Engineer: This site on an ATP-dependent DNA ligase from Robinsoniella mixes acidic side chains with an arginine, a leucine and a tyrosine, so a nanobody must accommodate both charge and nonpolar surface.

The target sequence is: MANEEYIVTGYIYKVRNIYSLVLGRYRNGRLLYKGHITLGVSAGVIKTLVPTGRNPFSILPKGNENAIWVAHQVCTVEYIPNTKGAMRQPVFKGMRLDVYPEEVEE

The starting nanobody is: QVQLVESGGGLVRPGGSLRLSCAASGSISSIVVMGWYRQAPGKQRELVARIRRSGKTFYADSVKGRFTISRDNAKNAVYLQMNSLKPEDTAVYYCNARRVTGGVDDYWGQGTQVTVSS

Predicted complex (target, then binder):
Amino acid sequence: MANEEYIVTGYIYKVRNIYSLVLGRYRNGRLLYKGHITLGVSAGVIKTLVPTGRNPFSILPKGNENAIWVAHQVCTVEYIPNTKGAMRQPVFKGMRLDVYPEEVEE
Amino acid sequence: QVQLVESGGGLVRPGGSLRLSCAASGSISSIVVMGWYRQAPGKQRELVARIRRSGKTFYADSVKGRFTISRDNAKNAVYLQMNSLKPEDTAVYYCNARRVTGGVDDYWGQGTQVTVSS
Repeated sequence: MANEEYIVTGYIYKVRNIYSLVLGRYRNGRLLYKGHITLGVSAGVIKTLVPTGRNPFSILPKGNENAIWVAHQVCTVEYIPNTKGAMRQPVFKGMRLDVYPEEVEE
Repeated sequence: QVQLVESGGGLVRPGGSLRLSCAASGSISSIVVMGWYRQAPGKQRELVARIRRSGKTFYADSVKGRFTISRDNAKNAVYLQMNSLKPEDTAVYYCNARRVTGGVDDYWGQGTQVTVSS
């Protein structure tokens, strides 16, 4: 299992209090899209987020047309890495208030 | 609930060194990160360095290789060793501590002046 930090850039409402967080990481000062995390995300977490209204990615990533963009925060995700390090079965493990977004790089 | 007391600022020539100290007191058990910020006249306050409770550090690009942040767990203190000082390092340096209990509380020291001048 891997436990890695990701930037929370936004959220998407799915259905009946189910939300996904939109994840990112920096590479050389550029914000890279890193997919979604749904399992373990509560409405309580969503209520702590501060909307900005501005897409932080240079190109809107597919599947994020309804995203609500937020002031960046950091979370921990637990997952099973594949051979390319992509996330399998990711689980949201909580916000990391001790980690600042600019510290979160690939 | 948390008090931060800075010391170690002063006047130094370019190329010199200073060591800043920050002692934390009060309700310190939930402090998760401490750090140093600086603000020059007419400029926005900027990060210099942070150190997490784990010991992990982060530095602003402008100070990497010249400044070192460290902590003394027994004294609940954080230090900033500043080497190879430049006139652009002139600023008021502030200690910051972030405390997390149910929400986030940031605490700031009073600031200590660092002046780098010929």

Analyst: All structures and binding outcomes here are computed predictions, not measurements. Numbering is sequential along each chain, with no antibody scheme, and substitutions always belong to the binder.

The site centers on a target loop, R96 to Y100, and the helix that follows. At the start, the binder's CDR2 arginines R50 and R52 form salt bridges to target glutamates, while its CDR3 meets target L97 and Y100.

Engineer: Does V33A+R50K+R52G leave the predicted affinity intact?

Analyst: No, predicted affinity drops sharply. In the starting design, V33 in CDR1 grazes target D98 and Y100, R50 pairs with target E102 and E103, and R52 with target E5 and E103. Glycine cannot replace those last salt bridges, a possible cause, but the variant has no reliable pose to inspect.

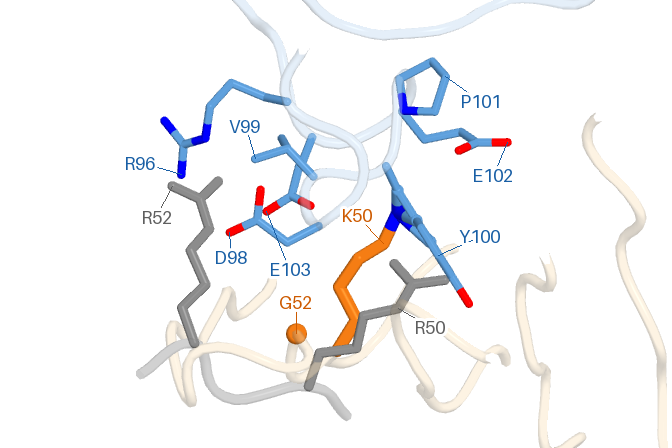
R50K and R52G near target Y100, E102 and E103, with old side chains gray, new ones orange and target residues blue. Dashes in these pictures mark polar contacts in a single prediction; the text follows the consensus of the predictions, so the two can differ.

Engineer: Would you keep V32L+R50K+V104I or drop it?

Analyst: Drop it; predicted binding suffers badly. Binder V32 in CDR1 rests against target D98, and V104 in CDR3 against target L97. Even these conservative substitutions leave no credible pose. Both steps share R50K, so retaining that charge is no guarantee, though neither isolates it.

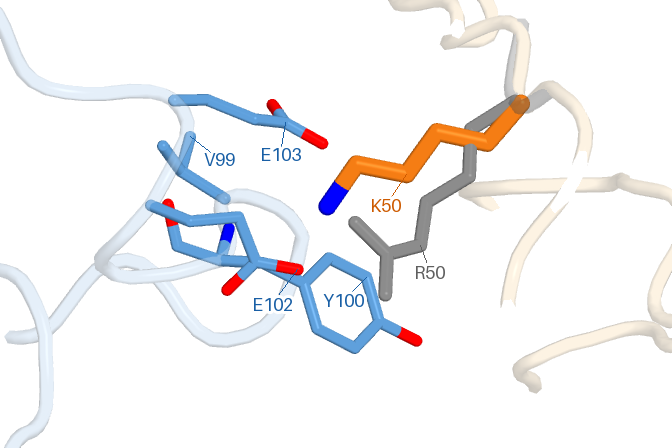
R50K, overlaid on the earlier pose, near target Y100, E102 and E103.

Engineer: Is R50G+R98K+D106N worth synthesizing for tighter binding?

Analyst: Yes, likely worth it: predicted binding improves greatly, and this becomes the current lead. Binder position 50 gives up its salt bridges. In CDR3, K98 still lies against target Y100 but lacks the arginine's hydrogen bonds, and N106 loses a faint contact with that tyrosine. R52 also lets go of target E5 and V99.

In exchange, the binder's G35 backbone hydrogen-bonds to target Y100, framework Y37 packs against it, and V33 settles against target D98. I infer that removing the long R50 side chain lets the tyrosine sit closer, although the substitutions come together.

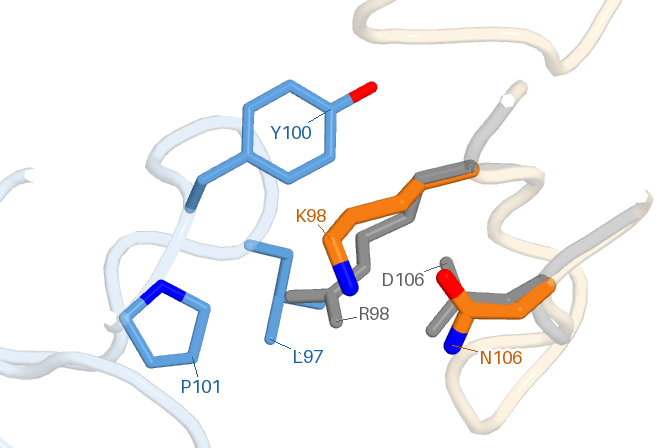
R98K and D106N near target L97 and Y100, with the old binder overlaid on the new pose.

Engineer: Is binding enhanced by V33P+G35T+F58A?

Analyst: No, it is predicted to be greatly diminished, with no dependable pose. Proline and threonine alter the CDR1 stretch that holds target D98 and Y100, while alanine removes the CDR2 ring lying against target E103. Any of these could matter.

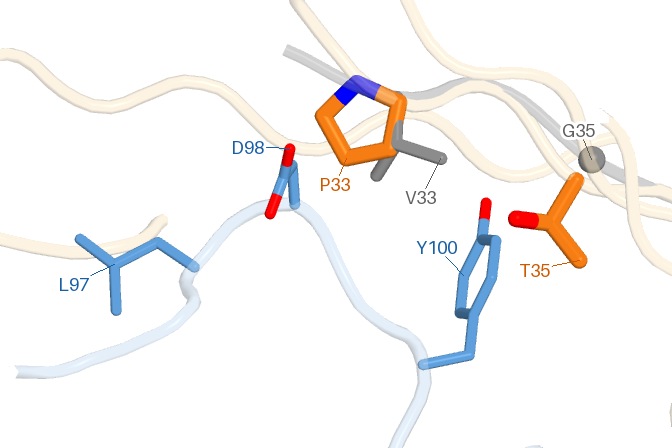
V33P and G35T, overlaid on the earlier pose, near target D98 and Y100.

Engineer: Does G35M+G50S raise, lower or preserve binding?

Analyst: It lowers predicted binding steeply, and no convincing pose emerges. Both binder glycines border target Y100, so added side chains may take space the ring needs.

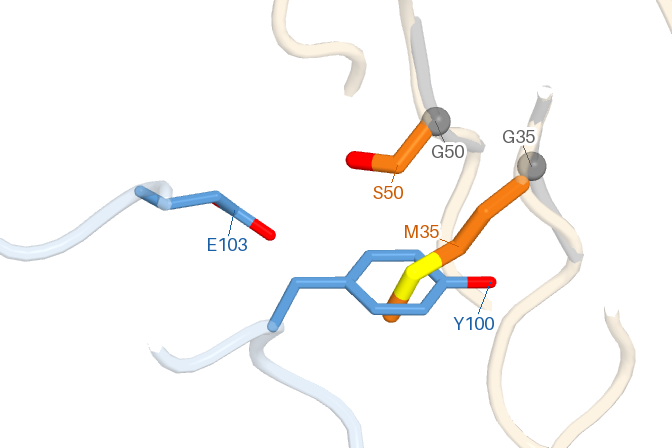
G35M and G50S, overlaid on the earlier pose, near target Y100 and E103.

Engineer: Does V33A+K98R leave affinity intact?

Analyst: Predicted affinity actually increases, making this the current lead. Binder A33 keeps the valine's contacts with target D98 and Y100. The restored R98 stays against Y100 and regains a hydrogen bond to the target L97 backbone. Arginine's longer reach and extra donors plausibly help, but the alanine may contribute too.

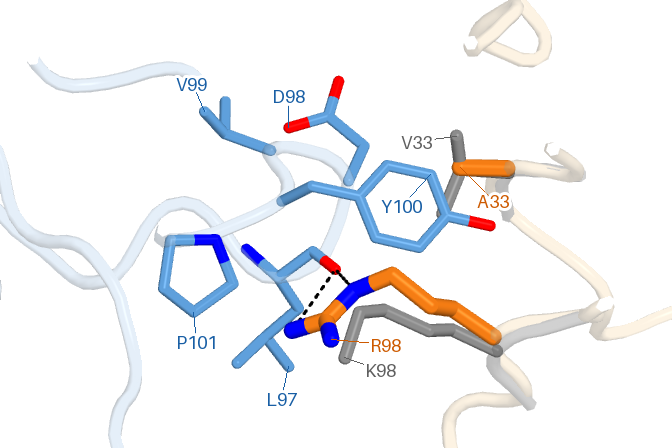
K98R and V33A near target L97, D98 and Y100.

Engineer: Would you keep M34N+R52Y?

Analyst: Drop it; modelled binding is far weaker, and the pose is unresolved. In the lead, binder M34 only brushes target Y100, while R52 meets target D98 and pairs with E103. Tyrosine would relieve the like-charge approach to target R96 but forfeit the salt bridge. Position 34 usually faces a nanobody's core, where asparagine may also fit poorly.

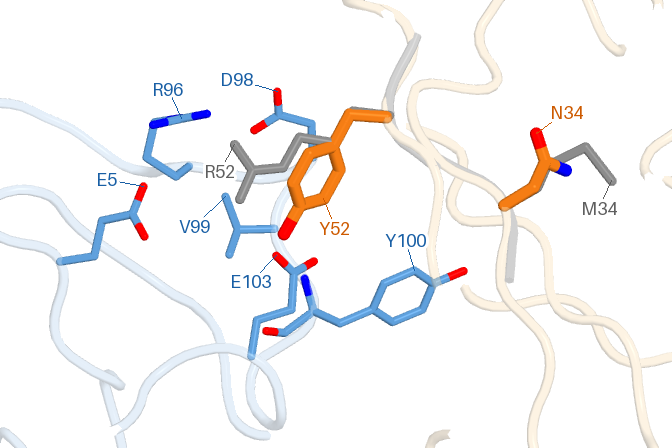
R52Y and M34N, overlaid on the earlier pose, near target R96, D98 and E103.

Engineer: Is V32H+A33W+G35R worth making?

Analyst: No, it is predicted to bind far worse. Small CDR1 residues lying against target D98 and Y100 all become bulky. Crowding is a reasonable guess, with no trustworthy pose to confirm it.

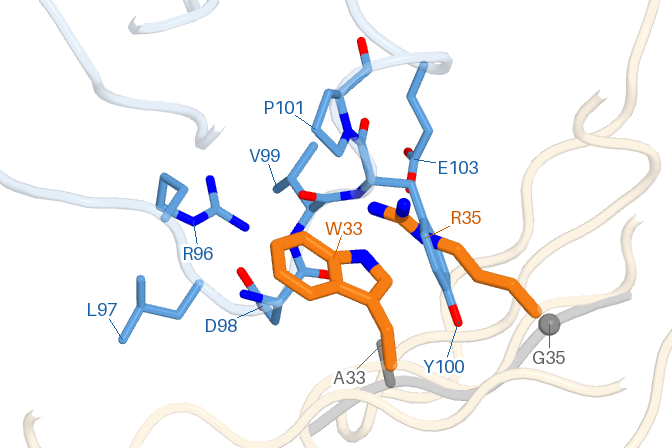
A33W and G35R, overlaid on the earlier pose, near target D98 and Y100.

Engineer: Does F58Y+N96H+G103Y enhance binding?

Analyst: No, predicted binding is essentially unaltered, so the lead stays. Binder Y58 lies against target E103 as phenylalanine does. In CDR3, H96 preserves the asparagine's packing and hydrogen bonds with target Y100, and Y103 only skims target T48. Elsewhere, binder R52 gains target E5 and V99 and R98 reaches target Q73, but A33 and R52 lose their packing on target D98. These shifts may cancel.

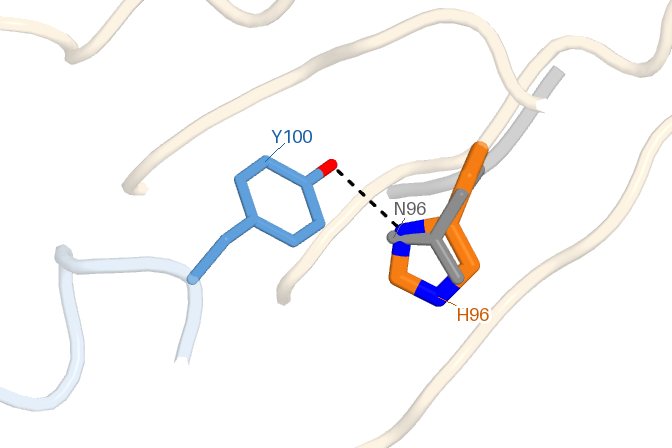
N96H beside target Y100.

Engineer: Does M34L+V104T raise, lower or preserve binding?

Analyst: It lowers predicted binding. Binder L34 stays marginal to target Y100, while T104 loosens the valine's contact with target L97. A hydroxyl probably suits that leucine less than a methyl does, though L34 could also be responsible. A new hydrogen bond from binder R98 to target Q73 does not compensate.

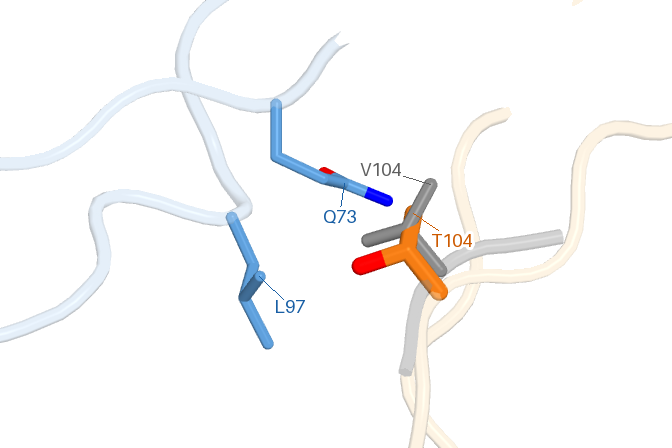
V104T near target Q73 and L97.

Engineer: Does affinity survive A33Y+N96Y?

Analyst: No, predicted affinity falls a long way, leaving no reliable pose. Binder A33 and N96 both touch target Y100, with N96 hydrogen-bonding to it. Large rings at these positions may compete with the target's own.

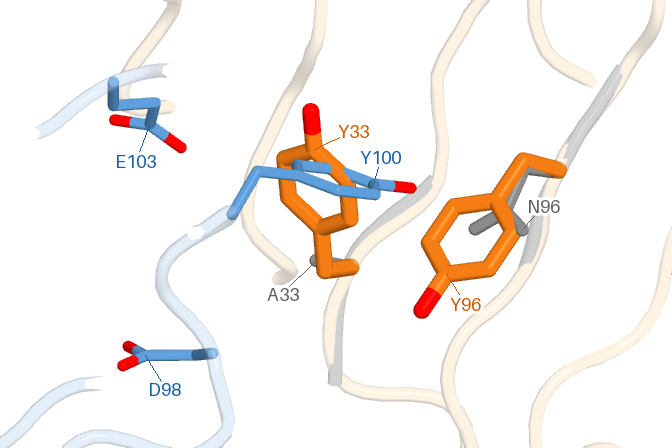
A33Y and N96Y, overlaid on the earlier pose, near target D98 and Y100.

Engineer: Keep or drop F58M+N96S?

Analyst: Drop it; computed binding suffers heavily, and the pose is uncertain. Methionine replaces the binder's flat ring against target E103, and serine may be too short to reproduce N96's hold on target Y100. The earlier tyrosine and histidine retain both features.

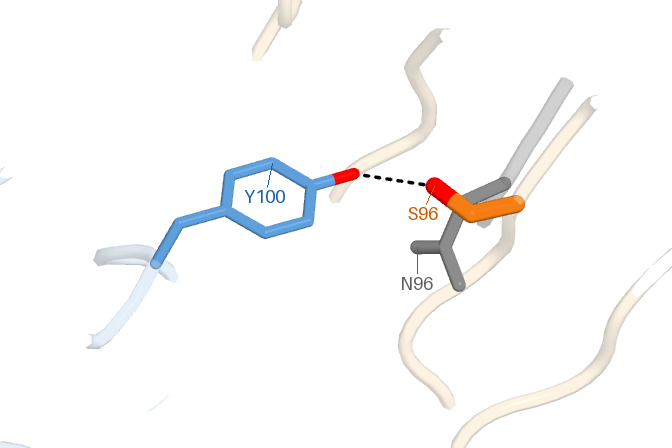
N96S beside target Y100.

Engineer: Is G35K+G102Q worth synthesizing?

Analyst: No, it is expected to bind much worse, with no settled pose. Binder G102 in CDR3 hardly reaches target T48, whereas G35 bonds to target Y100. I suspect the lysine, since every replacement at 35 so far accompanies a large loss.

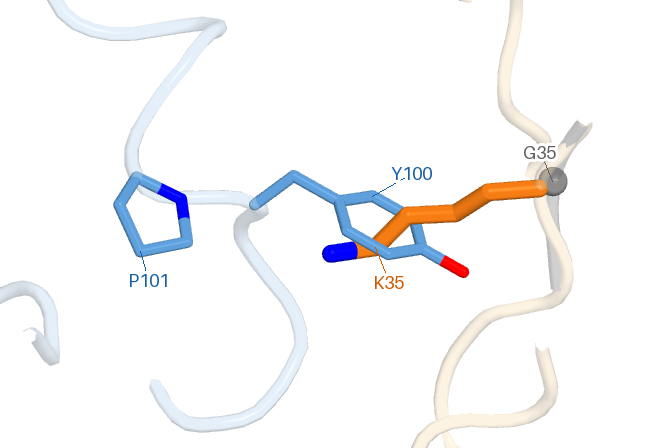
G35K, overlaid on the earlier pose, near target Y100 and P101.

Engineer: Is binding enhanced by R52W+R98L+V104L?

Analyst: No, the prediction is greatly diminished binding, without a credible pose. The new side chains can supply neither binder R52's salt bridge to target E103 nor R98's hydrogen bond to the target L97 backbone. Reshaping V104's contact with that leucine may add to the cost.

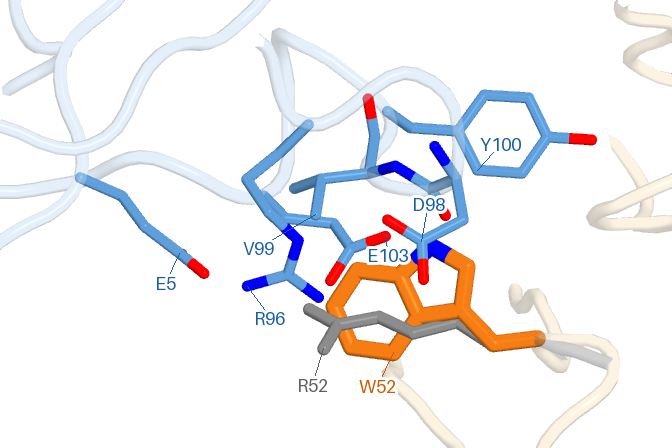
R52W, overlaid on the earlier pose, near target R96, D98 and E103.

Engineer: Which way does A33M+R98Y+V104L move binding?

Analyst: It lowers predicted binding substantially. Binder M33 adds contact with target V99, but Y98 loses the hydrogen bond to target L97, and L104 leaves that leucine for target Q73. Binder G35 and Y37 lose their hold on target Y100, and V32 leaves target D98. New hydrogen bonds, from the binder's M34 backbone to Y100 and from R52 to the D98 backbone, suggest the loop shifts into a less favorable fit.

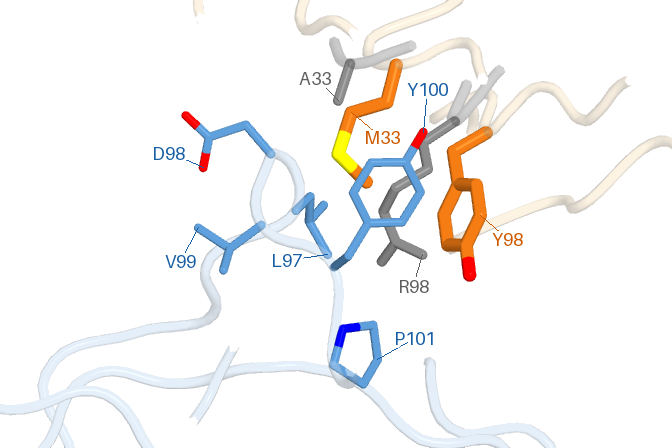
A33M and R98Y near target L97, V99 and Y100.

Engineer: Does A33R+G35V+N96F leave affinity intact?

Analyst: No, modelled affinity drops severely, and no dependable pose remains. All these binder positions meet target Y100, and all grow. Phenylalanine also lacks asparagine's polar group, so crowding and lost hydrogen bonding are both plausible.

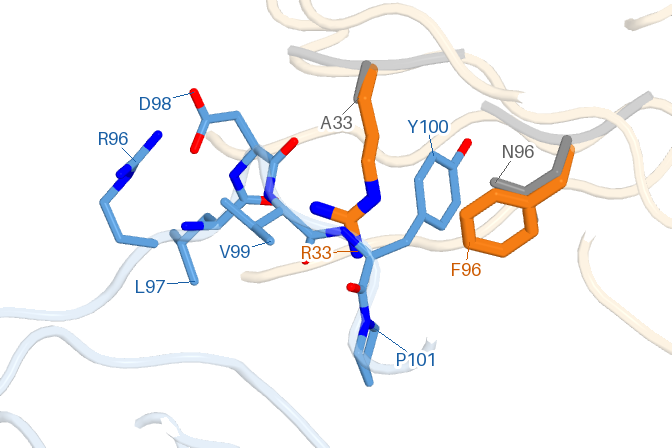
A33R and N96F, overlaid on the earlier pose, near target D98 and Y100.

Engineer: Would you keep V32R+A33M+R98M?

Analyst: Drop it; predicted binding is far poorer, with no convincing pose. An arginine at binder 32 could in principle pair with target D98. However, methionine enlarges the neighboring A33 and, at 98, cannot donate the hydrogen bond to target L97. Their separate effects are unknown.

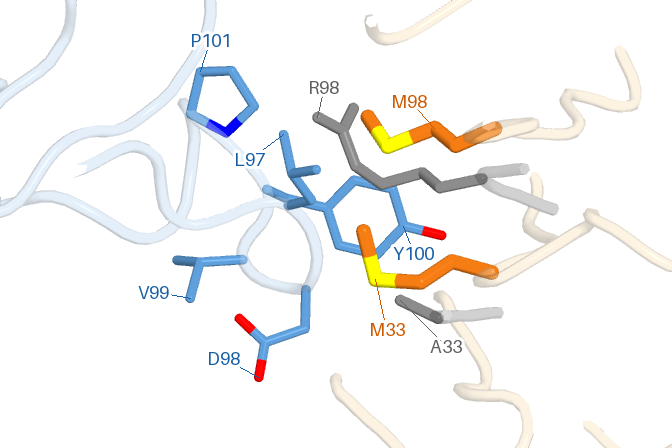
A33M and R98M near target L97, D98 and Y100.

Engineer: Is G35V+A97F+V104I worth making?

Analyst: No, it probably binds far worse, according to the prediction. Binder V35 touches target Y100 but loses glycine's backbone hydrogen bond, and framework L47 loses contact with that ring. F97 in CDR3 remains peripheral to it, while I104 keeps target L97 and adds Q73. This suggests that the valine displaces the tyrosine, though it is not tested alone.

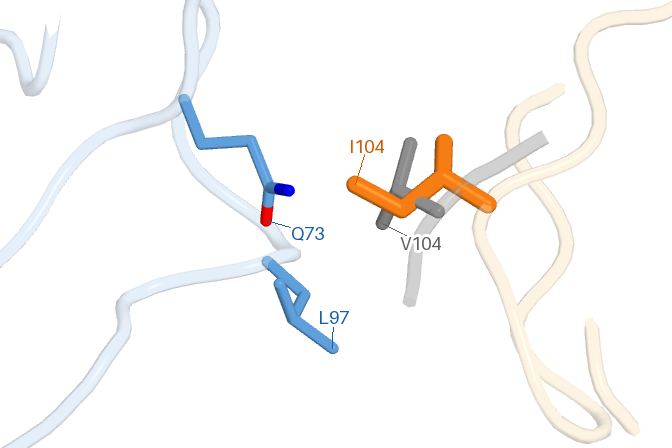
V104I near target Q73 and L97.

Engineer: Which design is best overall?

Analyst: The lead from the V33A+K98R step, which differs from the start by V33A+R50G+D106N. It has a confidently modelled interface and far better predicted binding.

Its sequence is: QVQLVESGGGLVRPGGSLRLSCAASGSISSIVAMGWYRQAPGKQRELVAGIRRSGKTFYADSVKGRFTISRDNAKNAVYLQMNSLKPEDTAVYYCNARRVTGGVDNYWGQGTQVTVSS

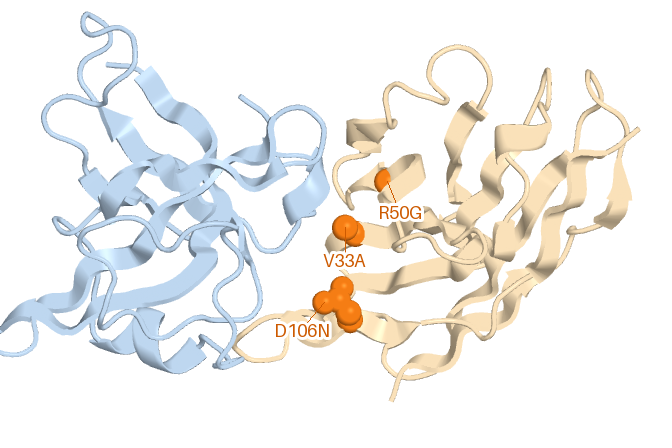
The final complex, with the target pale blue, the binder pale orange and side chains that differ from the start as orange spheres.

Engineer: What does this target want from a binder?

Analyst: The predictions favor room and hydrogen bonds for target Y100. On the binder, that means glycine at 35 and 50, a small residue at 33, asparagine or histidine at 96, and framework Y37 and L47 against the ring and target E102.

Around that center, they favor binder R98 bonding to the target L97 backbone, V100 and V104 against that leucine, V32 against target D98, and R52 and an aromatic residue at 58 meeting target E103.

They disfavor added bulk around the tyrosine, nonpolar replacements for R52 or R98, and probably a polar residue at 104. Because the substitutions come in groups, these preferences are inferences. Even on this acidic site, the better designs give up R50's salt bridges and gain a closer fit around the target's tyrosine.